Nanobody Edits at a Helical Face of a Pithovirus DUF4326 Protein

The target was a DUF4326 domain-containing protein from pithoviruses, giant viruses that infect amoebae; the sequence used may be one domain of it.

Target sequence: MEPDRTPQLTFRIIPKPIILGKCQPPTLINLKGQKNILGPELEKGPSNLIYIGRQMYMGGWKLPKSKWYNPYSVKKYGLASAISCYRLHITNNTNLLDSLSELNGKILACWCHPKLCHGDILIELFNLYVVQYLDDTDQ

The binder was a nanobody, a single antibody domain that reaches its target mainly through three loops, CDR1, CDR2 and CDR3. Residues are numbered sequentially along each chain.

Starting nanobody: QVQLVESGGGLVQSGDSLRLSCTASGRISRLLGPGWYRQAPGKRRELVADILRGGLELYADSVKGRFTISRDNTKDTVYLQMNSLKPEDTAVYYCNAWNLRSREEYWGKGTQVTVSS

The two are predicted to dock like this:
């Protein structure tokens, strides 16, 4: 089943991204095998570690659903469609789009890296939305 | 406002190759995409191929191994090399891009690809 690719025609004022300090695009890590090091809620990890996945309470993990989760599963949609729909999910959600600056300097924790996943889309959108905006204003 | 212009479509026979081009009137380095979509009559528009900023390529399962997407930022152009074309590939092919800062989505007018048996 192909996802619906209907453009959303909503015109809203998009706030200027705000980054305090140095601009640092986010990076990715995979949580597999890391529970003992990071803790079941990531409470033992670095303070800049952010979970980006679905709810995970299996295997001793205690991770609530992240606002950055991908609602389009690869099993149901296939990789290309799941990633394409995720791009639309973020770009059509003003709250998420405006929140991309929160990813500055963050380590994004997922289950699939280094395989392509929605975390790669978040990095792409950060670079286009946040970094490019800052470059345009450096004149 | 960015304009996207597709070219390279046509009528070909099964097994032939075509190369589509999508040229932007603005800098594609500032855009999400451009990616390739297609729409056959009576069907929904579907993703064909896309290329991420880091060079990772996405393909629909139906075209994987036959189609190749590429990007040339110096020419503000994205290409779709379509090999081993099948009648099922008959569609209008569109490129799509998005300016995230302005929240403007751009679609080209499309280029017809018709593959006869």
């Amino acid at each position: 089943m192909e996802p619906d690719r209907t453009p959303q025609l909503t015109f809203r004022i998009i706030p200027k991204p705000i980054i305090l300090g140095k601009c640092q695009p986010p990076t990715l890590i995979n949580l597999k095998g890391q529970k003992n090091i990071l803790g079941p809620e990531l409470e033992k990890g670095p303070s800049n570690l952010i979970y980006i996945g679905r709810q995970m309470y299996m295997g001793g993990w205690k991770l609530p659903k992240s606002k950055w989760y991908n609602p389009y599963s690869v099993k149901k949609y296939g990789l290309a469609s799941a990633i394409s729909c995720y791009r639309l999910h973020i770009t059509n959600n003003t709250n998420l789009l405006d929140s991309l600056s929160e990813l500055n300097g963050k380590i994004l924790a997922c289950w699939c890296h280094p395989k392509l996943c929605h975390g790669d889309i978040l990095i792409e959108l950060f670079n286009l939305y946040v970094v490019q905006y800052l470059d345009d204003t450096d004149q | 406002q960015v304009q996207l212009v597709e070219s390279g479509g046509g009528l070909v026979q099964s097994g032939d190759s075509l190369r589509l081009s999508c040229t932007a009137s603005g800098r594609i380095s500032r855009l999400l995409g451009p990616g390739w979509y297609r729409q056959a009559p009576g069907k929904r528009r579907e993703l064909v191929a896309d290329i991420l900023r880091g060079g990772l390529e996405l393909y629909a399962d139906s075209v994987k191994g036959r189609f190749t997407i590429s990007r040339d930022n110096t020419k503000d152009t994205v290409y779709l090399q379509m090999n081993s074309l099948k009648p099922e590939d008959t569609a209008v092919y569109y490129c799509n891009a998005w300016n995230l800062r302005s929240r403007e989505e751009y679609w080209g007018k499309g280029t017809q690809v018709t593959v006869s048996s």

Nothing described here was made or tested in a laboratory: structures and binding effects alike are computed predictions.

The site lay mostly on target helices. Its greasy part included Ala80, Ile83, Leu125, Leu128 and Tyr129, and charged residues surrounded it: Arg87, Asp120, Glu124 and Asp136, with Arg5 and Arg12 on nearby loops. In the starting model, binder Leu32, Leu52, Leu58 and Leu100 covered greasy ground, while binder Asp50, Glu105, Arg30 and Arg101 paired with target Arg87, Arg5 and, for both arginines, Asp136. Each candidate below was built on the working design, meaning the best design so far, and replaced it only if predicted to bind better.

1. The first candidate carried R101L + R103Y, both in CDR3. Arg101 lay against the target's Tyr133 and formed a salt bridge with Asp136; Arg103 hydrogen-bonded to Thr94 and rested on Leu97. Comment attached to R101L + R103Y: seems, by prediction, to hurt binding. The working design therefore stayed as it was. The new side chains could not be placed reliably, so their contacts are unknown. Leucine has no charge with which to pair with Asp136, which may have contributed.

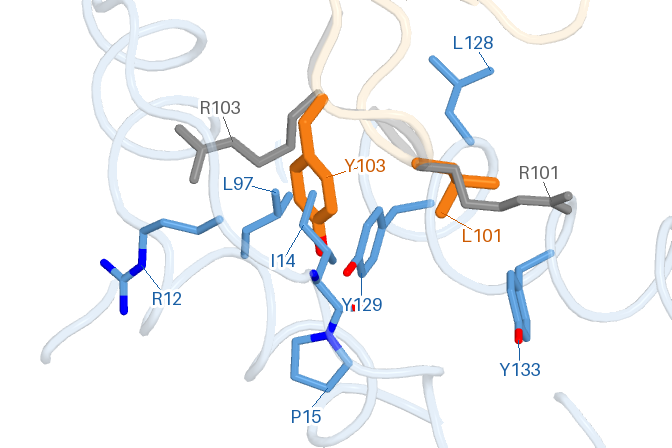
Close-up of R101L and R103Y laid onto the earlier design's pose, with old side chains gray, new ones orange and target residues, including Leu97, Tyr129 and Tyr133, blue. Throughout, dashed lines are the polar contacts of just the one model drawn; the description keeps to bonds found in a majority of the models.

2. The next candidate combined I51V + L52E + R53N in CDR2 with R101K in CDR3. Ile51 only grazed the target's Arg87 and Glu124. Leu52 sat against Ile121 and Glu124, Arg53 covered Leu128 while its backbone hydrogen-bonded to Glu124, and Arg101 held Tyr133 and Asp136. I51V + L52E + R53N + R101K appears to impair predicted binding to the target, and by a large margin; none of it was kept. No dependable contacts were predicted for the replacements. One plausible cause is L52E, which would set a negative charge near the target's own Glu124.

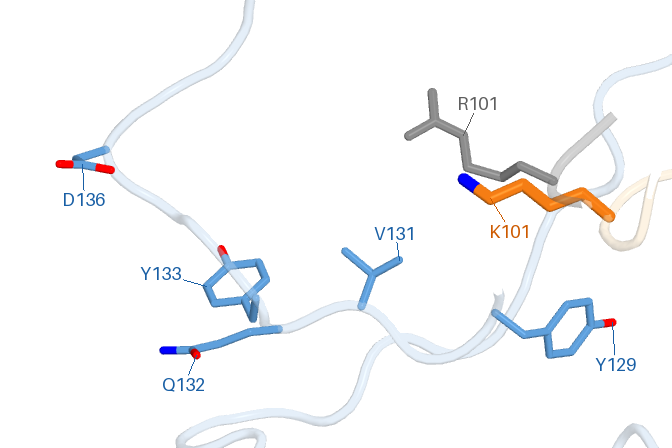
Close-up of R101K, with target residues including Tyr133 and Asp136.

3. This candidate joined R30I in CDR1, L52K in CDR2, and R101I + E105K in CDR3. Arg30 lay on the target's Gln132 and paired with Asp136, Leu52 covered Ile121 and Glu124, Arg101 also engaged Asp136, and Glu105 formed a salt bridge with Arg5. Computed R30I + L52K + R101I + E105K against the working design; the predicted outcome was negative for binding, and the edits were dropped. The new contacts remained unresolved. E105K would replace attraction to Arg5 with repulsion between like charges, a likely but unproven contributor.

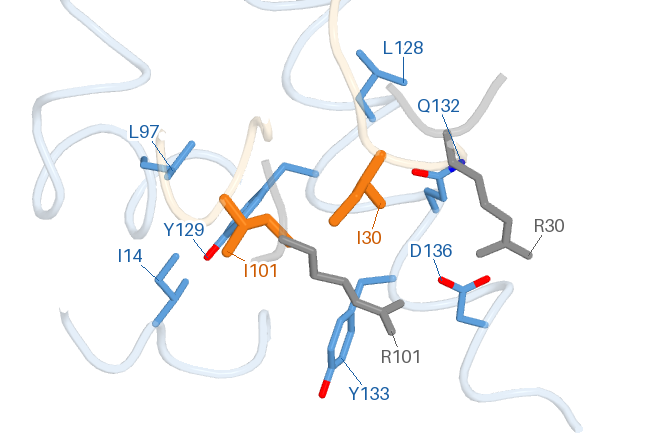
Close-up of R30I and R101I laid onto the earlier design's pose, with target residues including Tyr133 and Asp136.

4. Here R30S + L31F changed CDR1 and N99D + L100F changed CDR3. Arg30 touched the target's Gln132 and Asp136, Leu31 only brushed Leu128, and Asn99 had no steady contact. Leu100 was buried against Thr91, Leu125, Leu128 and Tyr129. Put simply, R30S + L31F + N99D + L100F is predicted to make this binder stick to the target about as before, so the working design was retained. Ser30 made only slight contact with Leu128 and Gln132, Phe31 still brushed Leu128, and Asp99 remained without a steady partner. Phe100 kept Leu125, Leu128 and Tyr129 and exchanged Thr91 for Leu97, while the unchanged Arg101 lost its packing against Tyr133 and Asp136. The greasy contacts kept by Phe100 may have offset losses elsewhere.

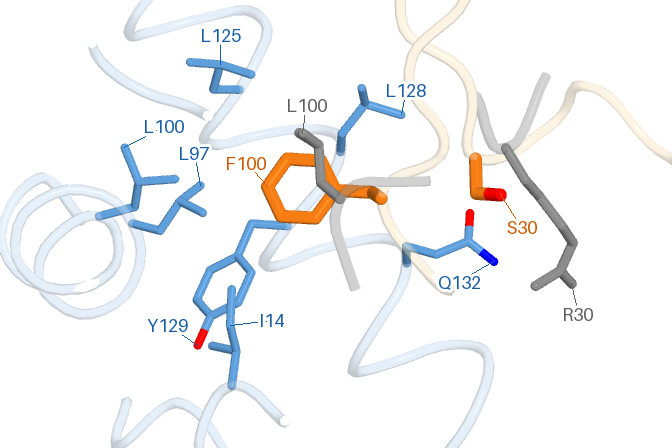
Close-up of R30S and L100F, with target residues including Leu97, Leu125, Leu128 and Tyr129.

5. The edits were L32D in CDR1, L58I in CDR2, and R101G + E105I in CDR3. Leu32 lay among the target's Arg87, Glu124, Leu125 and Leu128; Leu58 covered Ala80 and Ile83; Arg101 engaged Tyr133 and Asp136; and Glu105 paired with Arg5. Comment attached to L32D + L58I + R101G + E105I: seems, in the computed ranking, to hurt binding. None was carried forward. The replacements had no well-defined contacts. Aspartate is poorly suited to the greasy surface of Leu125 and Leu128, which may explain part of the loss.

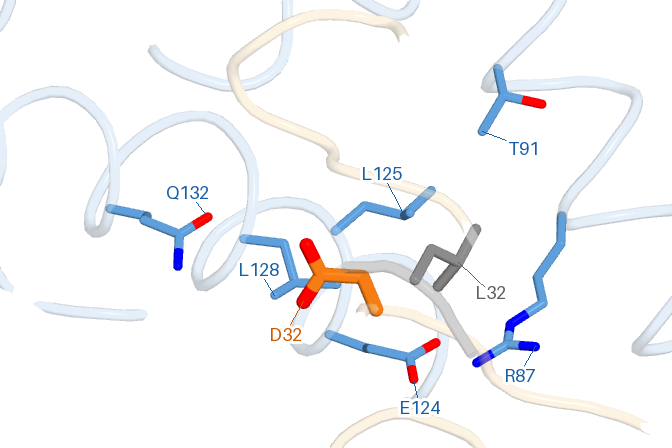
Close-up of L32D laid onto the earlier design's pose, with target residues including Arg87, Glu124, Leu125 and Leu128.

6. This candidate paired L52F in CDR2 with W98N in CDR3. Leu52 rested on the target's Ile121 and Glu124, and Trp98 covered Thr91. L52F + W98N appears to impair predicted binding to the target, and the working design was unchanged. The model did not settle where either new side chain would rest. W98N exchanged a large aromatic group for a small polar one, so lost contact area is a possible reason, but the two edits were not separated.

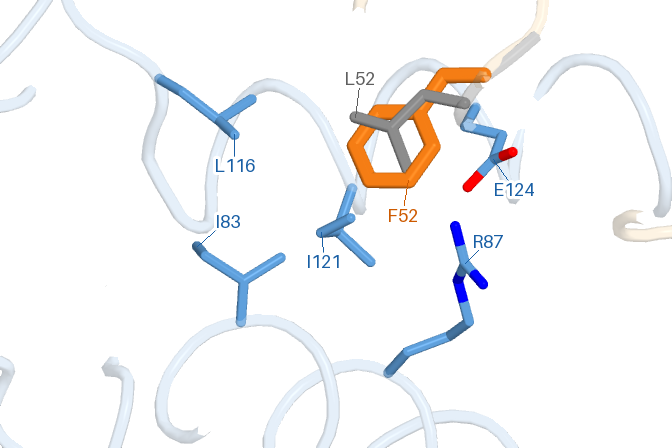
Close-up of L52F, with target residues including Ile121 and Glu124.

7. G33D in CDR1 was combined with R101I in CDR3. Gly33 had only faint contact with the target's Arg87, whereas Arg101 lay against Tyr133 and Asp136 and formed a salt bridge with the latter. Computed G33D + R101I against the working design; the predicted outcome was strongly negative for binding, and both edits were set aside. Their contacts could not be assigned with confidence. Isoleucine could not supply the positive charge that had faced Asp136, though how much that mattered beside G33D is unclear.

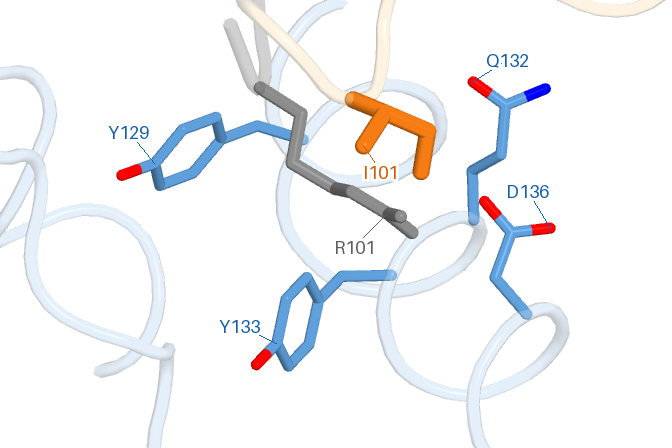
Close-up of R101I laid onto the earlier design's pose, with target residues including Tyr133 and Asp136.

8. The edits were G54S in CDR2 and R103H in CDR3. Gly54 had no steady contact with the target; Arg103 hydrogen-bonded to Thr94 and lay against Leu97. Put simply, G54S + R103H is predicted to make this binder stick to the target more tightly. Both edits entered the working design. Ser54 still had no steady contact, while the side chain of His103 hydrogen-bonded to the backbone of target Thr91. That is an exchange of contacts rather than an obvious gain, so the contacts do not fully explain the improvement.

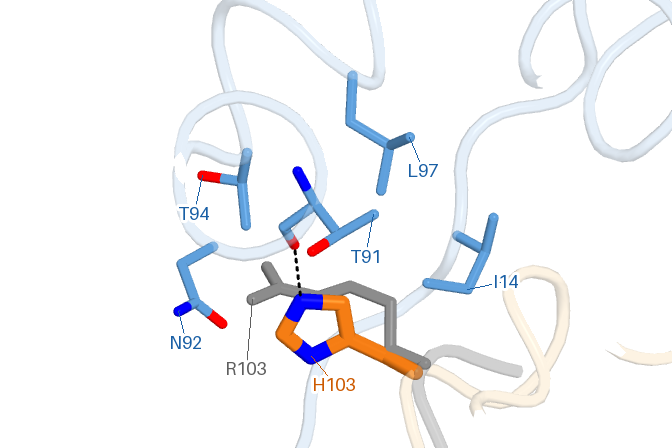
Close-up of R103H, with target residues including Thr91, Thr94 and Leu97.

9. This candidate carried P34I in CDR1, L52Y in CDR2, and H103R + E105D in CDR3. Pro34 had no steady contact; Leu52 covered the target's Ile121 and Glu124; His103 bonded to the backbone of Thr91; and Glu105 paired with Arg5. Comment attached to P34I + L52Y + H103R + E105D: seems, by prediction, to hurt binding badly. His103 and the other three residues were retained. The replacements had no reliable placement. Aspartate keeps the charge of glutamate but is shorter, so it may have reached Arg5 less well.

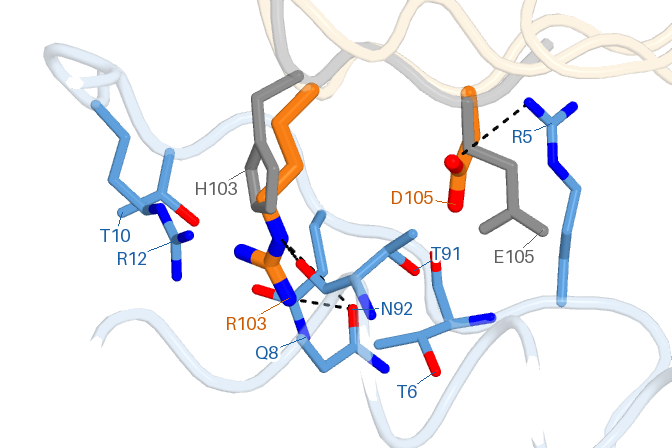
Close-up of H103R and E105D, with target residues including Arg5, Arg12 and Thr91.

10. L32R in CDR1 was joined with L52I in CDR2. Leu32 sat against the target's Arg87, Glu124, Leu125 and Leu128, and Leu52 against Ile121 and Glu124. L32R + L52I appears to impair predicted binding to the target severely, so both leucines stayed. Arg32 formed a salt bridge with Glu124 and still covered Leu128, but it lay close to the like-charged Arg87. Ile52 kept both contacts of Leu52. The binder also shifted: Arg44 and Arg53 gained salt bridges with target Glu2 and Asp120, and Leu58 reached Leu79, while Arg53 lost Glu124 and Leu128 and Leu100 lost Thr91. Charge repulsion at Arg87 is a reasonable suspect, and the new salt bridges evidently did not compensate.

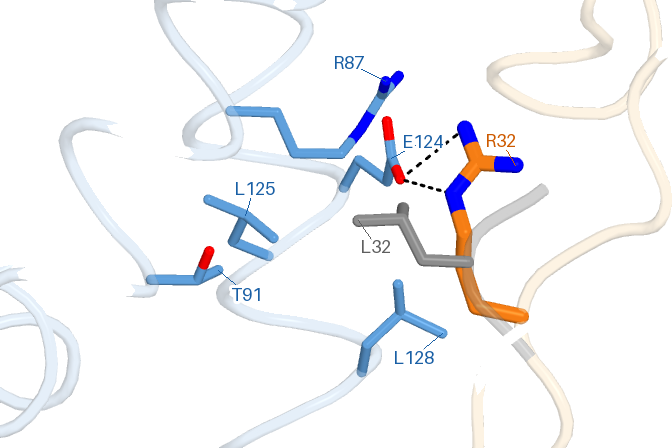
Close-up of L32R, with target residues including Arg87, Glu124, Leu125 and Leu128.

11. Two neighboring CDR1 edits, L31I + L32F, were combined. Leu31 made marginal contact with the target's Leu128, while Leu32 covered Arg87, Glu124, Leu125 and Leu128. Computed L31I + L32F against the working design; the predicted outcome was strongly negative for binding, and neither edit was adopted. The contacts of the new pair were uncertain. Phenylalanine is greasy but bulkier than leucine, so it may have fitted poorly at position 32.

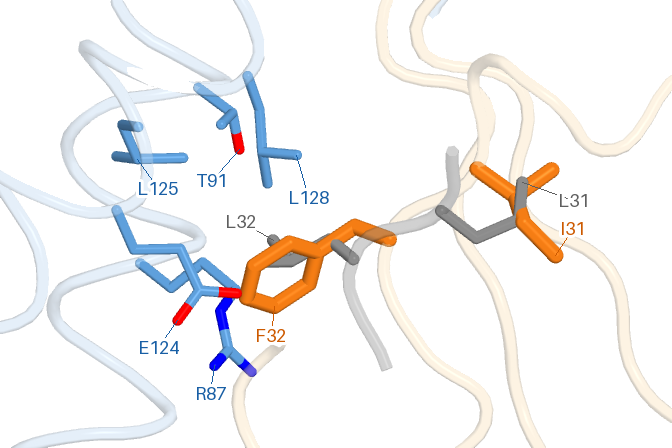
Close-up of L31I and L32F, with target residues including Arg87, Glu124, Leu125 and Leu128.

12. The candidate carried D50H in CDR2 and L100N in CDR3. Asp50 formed a salt bridge with the target's Arg87, and Leu100 lay against Thr91, Leu128 and Tyr129. Put simply, D50H + L100N is predicted to make this binder stick to the target much less tightly. The working design kept Asp50 and Leu100. Neither replacement had a trustworthy set of contacts. Histidine lacks the negative charge that aspartate offered Arg87, a likely part of the loss, although L100N also removed a greasy side chain.

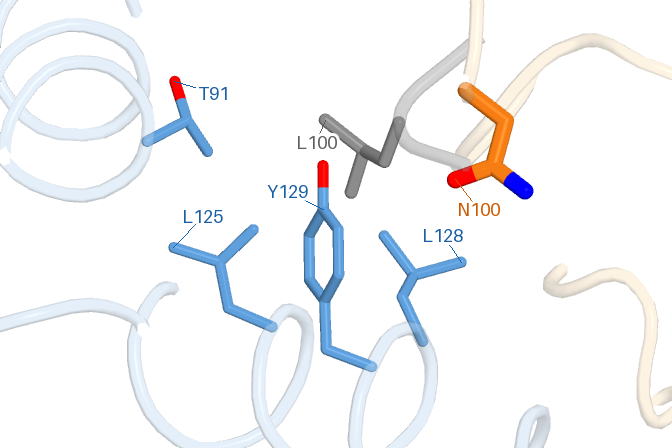
Close-up of L100N, with target residues Thr91, Leu125, Leu128 and Tyr129.

13. G33V in CDR1 was tried with L56T in CDR2. Gly33 came only marginally near the target's Arg87, and Leu56 lay against Asp120. Comment attached to G33V + L56T: seems, in the computed comparison, to hurt binding greatly. The working design went forward unaltered. No firm contacts emerged for Val33 or Thr56. Valine adds bulk where glycine has no side chain, which may have disturbed the fit, but L56T could equally have contributed.

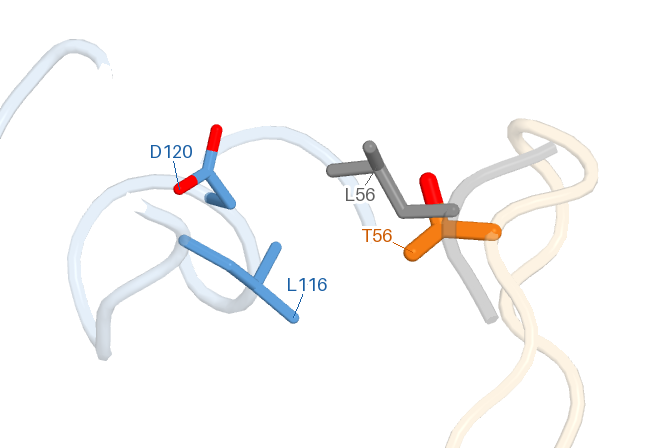
Close-up of L56T, with target residues Leu116 and Asp120.

14. Two CDR2 edits, L52Y + L58W, were made together. Leu52 covered the target's Ile121 and Glu124, and Leu58 covered Ala80, Ile83 and Leu116. L52Y + L58W appears to impair predicted binding to the target by a large margin, so both leucines remained. The positions of the new rings were not predicted dependably. Two much larger side chains may have been hard to accommodate at once; the trial does not show which mattered more.

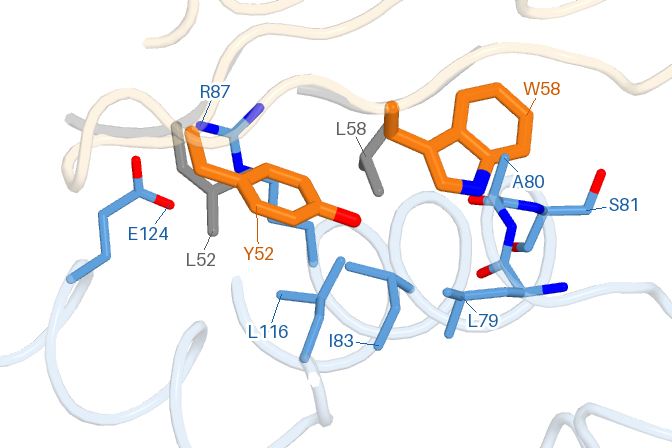
Close-up of L52Y and L58W laid onto the earlier design's pose, with target residues including Ala80, Ile83, Leu116 and Glu124.

15. R53H in CDR2 was combined with W98F in CDR3. Arg53 lay against the target's Glu124 and Leu128, with its backbone hydrogen-bonded to Glu124; Trp98 had only light contact with Thr91 and Asn92. Computed R53H + W98F against the working design; the predicted outcome was positive for binding, and both edits were carried forward. His53 preserved every listed contact of Arg53, and Phe98 still touched Thr91 lightly. With so little change, the contacts do not explain the gain.

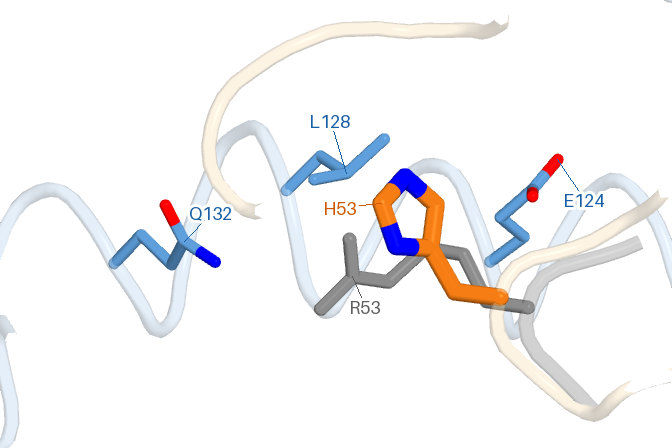
Close-up of R53H, with target residues Glu124, Leu128 and Gln132.

16. This candidate joined S29H in CDR1, D50S + E57L in CDR2, and R101I in CDR3. The backbone of Ser29 hydrogen-bonded to the target's Gln132, Asp50 paired with Arg87, Glu57 skimmed Leu116, and Arg101 lay against Tyr133. Put simply, S29H + D50S + E57L + R101I is predicted to make this binder stick to the target far less tightly, and no edit was kept. His29 lost its steady contact, Ser50 retained only a hydrogen bond to Arg87, and Leu57 still skimmed Leu116. Ile101 touched Tyr129 as well as Tyr133. Elsewhere, Arg30 gained contact with Gln132, while Leu56 lost Leu116. Replacing the charged pairing at Arg87 with a neutral one probably weakened the interface.

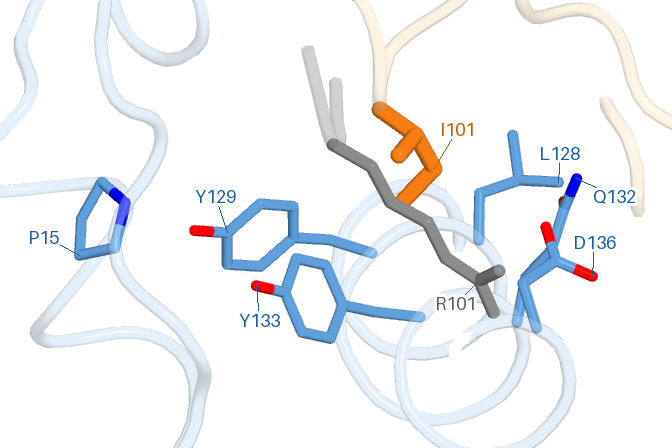
Close-up of R101I, with target residues including Tyr129, Tyr133 and Asp136.

17. The edits were L32V in CDR1, L58Y in CDR2, and F98L + H103D in CDR3. Leu32 covered the target's Arg87, Glu124, Leu125 and Leu128; Leu58 covered Ala80, Ile83 and Leu116; Phe98 grazed Thr91; and His103 bonded to that residue's backbone. Comment attached to L32V + L58Y + F98L + H103D: seems, by prediction, to help binding. All four edits joined the working design. Val32 kept only Arg87 and Leu128, Tyr58 kept all three of its partners, and Leu98 settled more fully on Thr91. Asp103 lay against Ile14 and formed a salt bridge with Arg12, while Leu100 lost Leu128. The new pairing of opposite charges is a plausible source of the gain, though no edit was isolated.

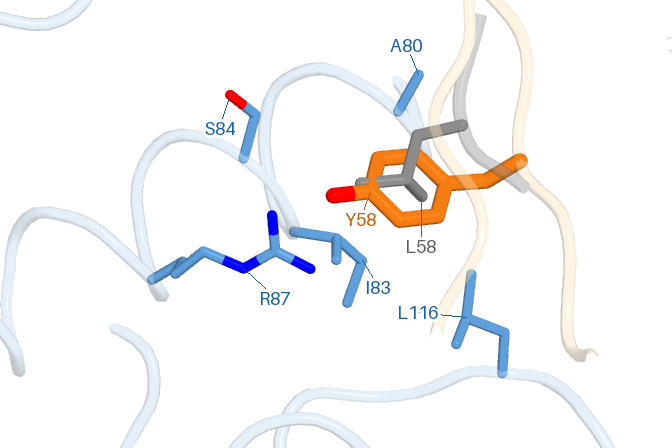
Close-up of L58Y, with target residues including Ala80, Ile83 and Leu116.

The last candidate was the overall best, predicted to bind far better than the start. It carried L32V + R53H + G54S + L58Y + W98L + R103D.

Final nanobody: QVQLVESGGGLVQSGDSLRLSCTASGRISRLVGPGWYRQAPGKRRELVADILHSGLEYYADSVKGRFTISRDNTKDTVYLQMNSLKPEDTAVYYCNALNLRSDEEYWGKGTQVTVSS

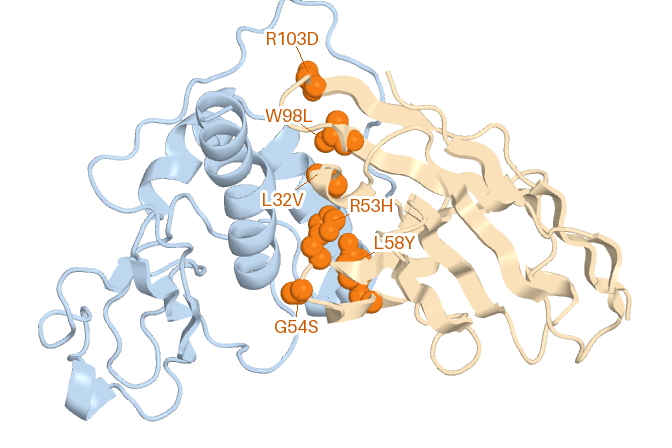
The whole final complex, with the target pale blue, the binder pale orange and the side chains that differ from the start shown as orange spheres.

What this target wants from a binder, as far as the predictions show, is a greasy center with well-placed charges around it. At position 32 they favor a compact greasy side chain beside Arg87 and Leu128; aspartate, arginine and phenylalanine all appeared in losing candidates. Leucine at 52 is the safest choice, since every candidate that changed it ranked lower, though always with other edits. Position 58 accepted tyrosine over Ala80, Ile83 and Leu116, while isoleucine and tryptophan came in losing combinations. At 100, leucine or phenylalanine is favored over asparagine.

Among the charges, the predictions favor aspartate at 50 for Arg87, glutamate at 105 for Arg5 and, more tentatively, aspartate at 103 for Arg12. Arginine at 101 is worth keeping: every candidate that replaced it ranked lower, even the one with lysine, but none tested it alone. Arginine at 30 looks less critical, because a candidate with serine there ranked about level. Histidine at 53 and leucine at 98 belong to the best design, but their separate value is unknown.

The predictions advise against placing positive charge beside Arg87 or Arg5, negative charge beside Glu124, or a side chain on Gly33. Most edits were tested in groups, so these remain preferences to test singly, not rules.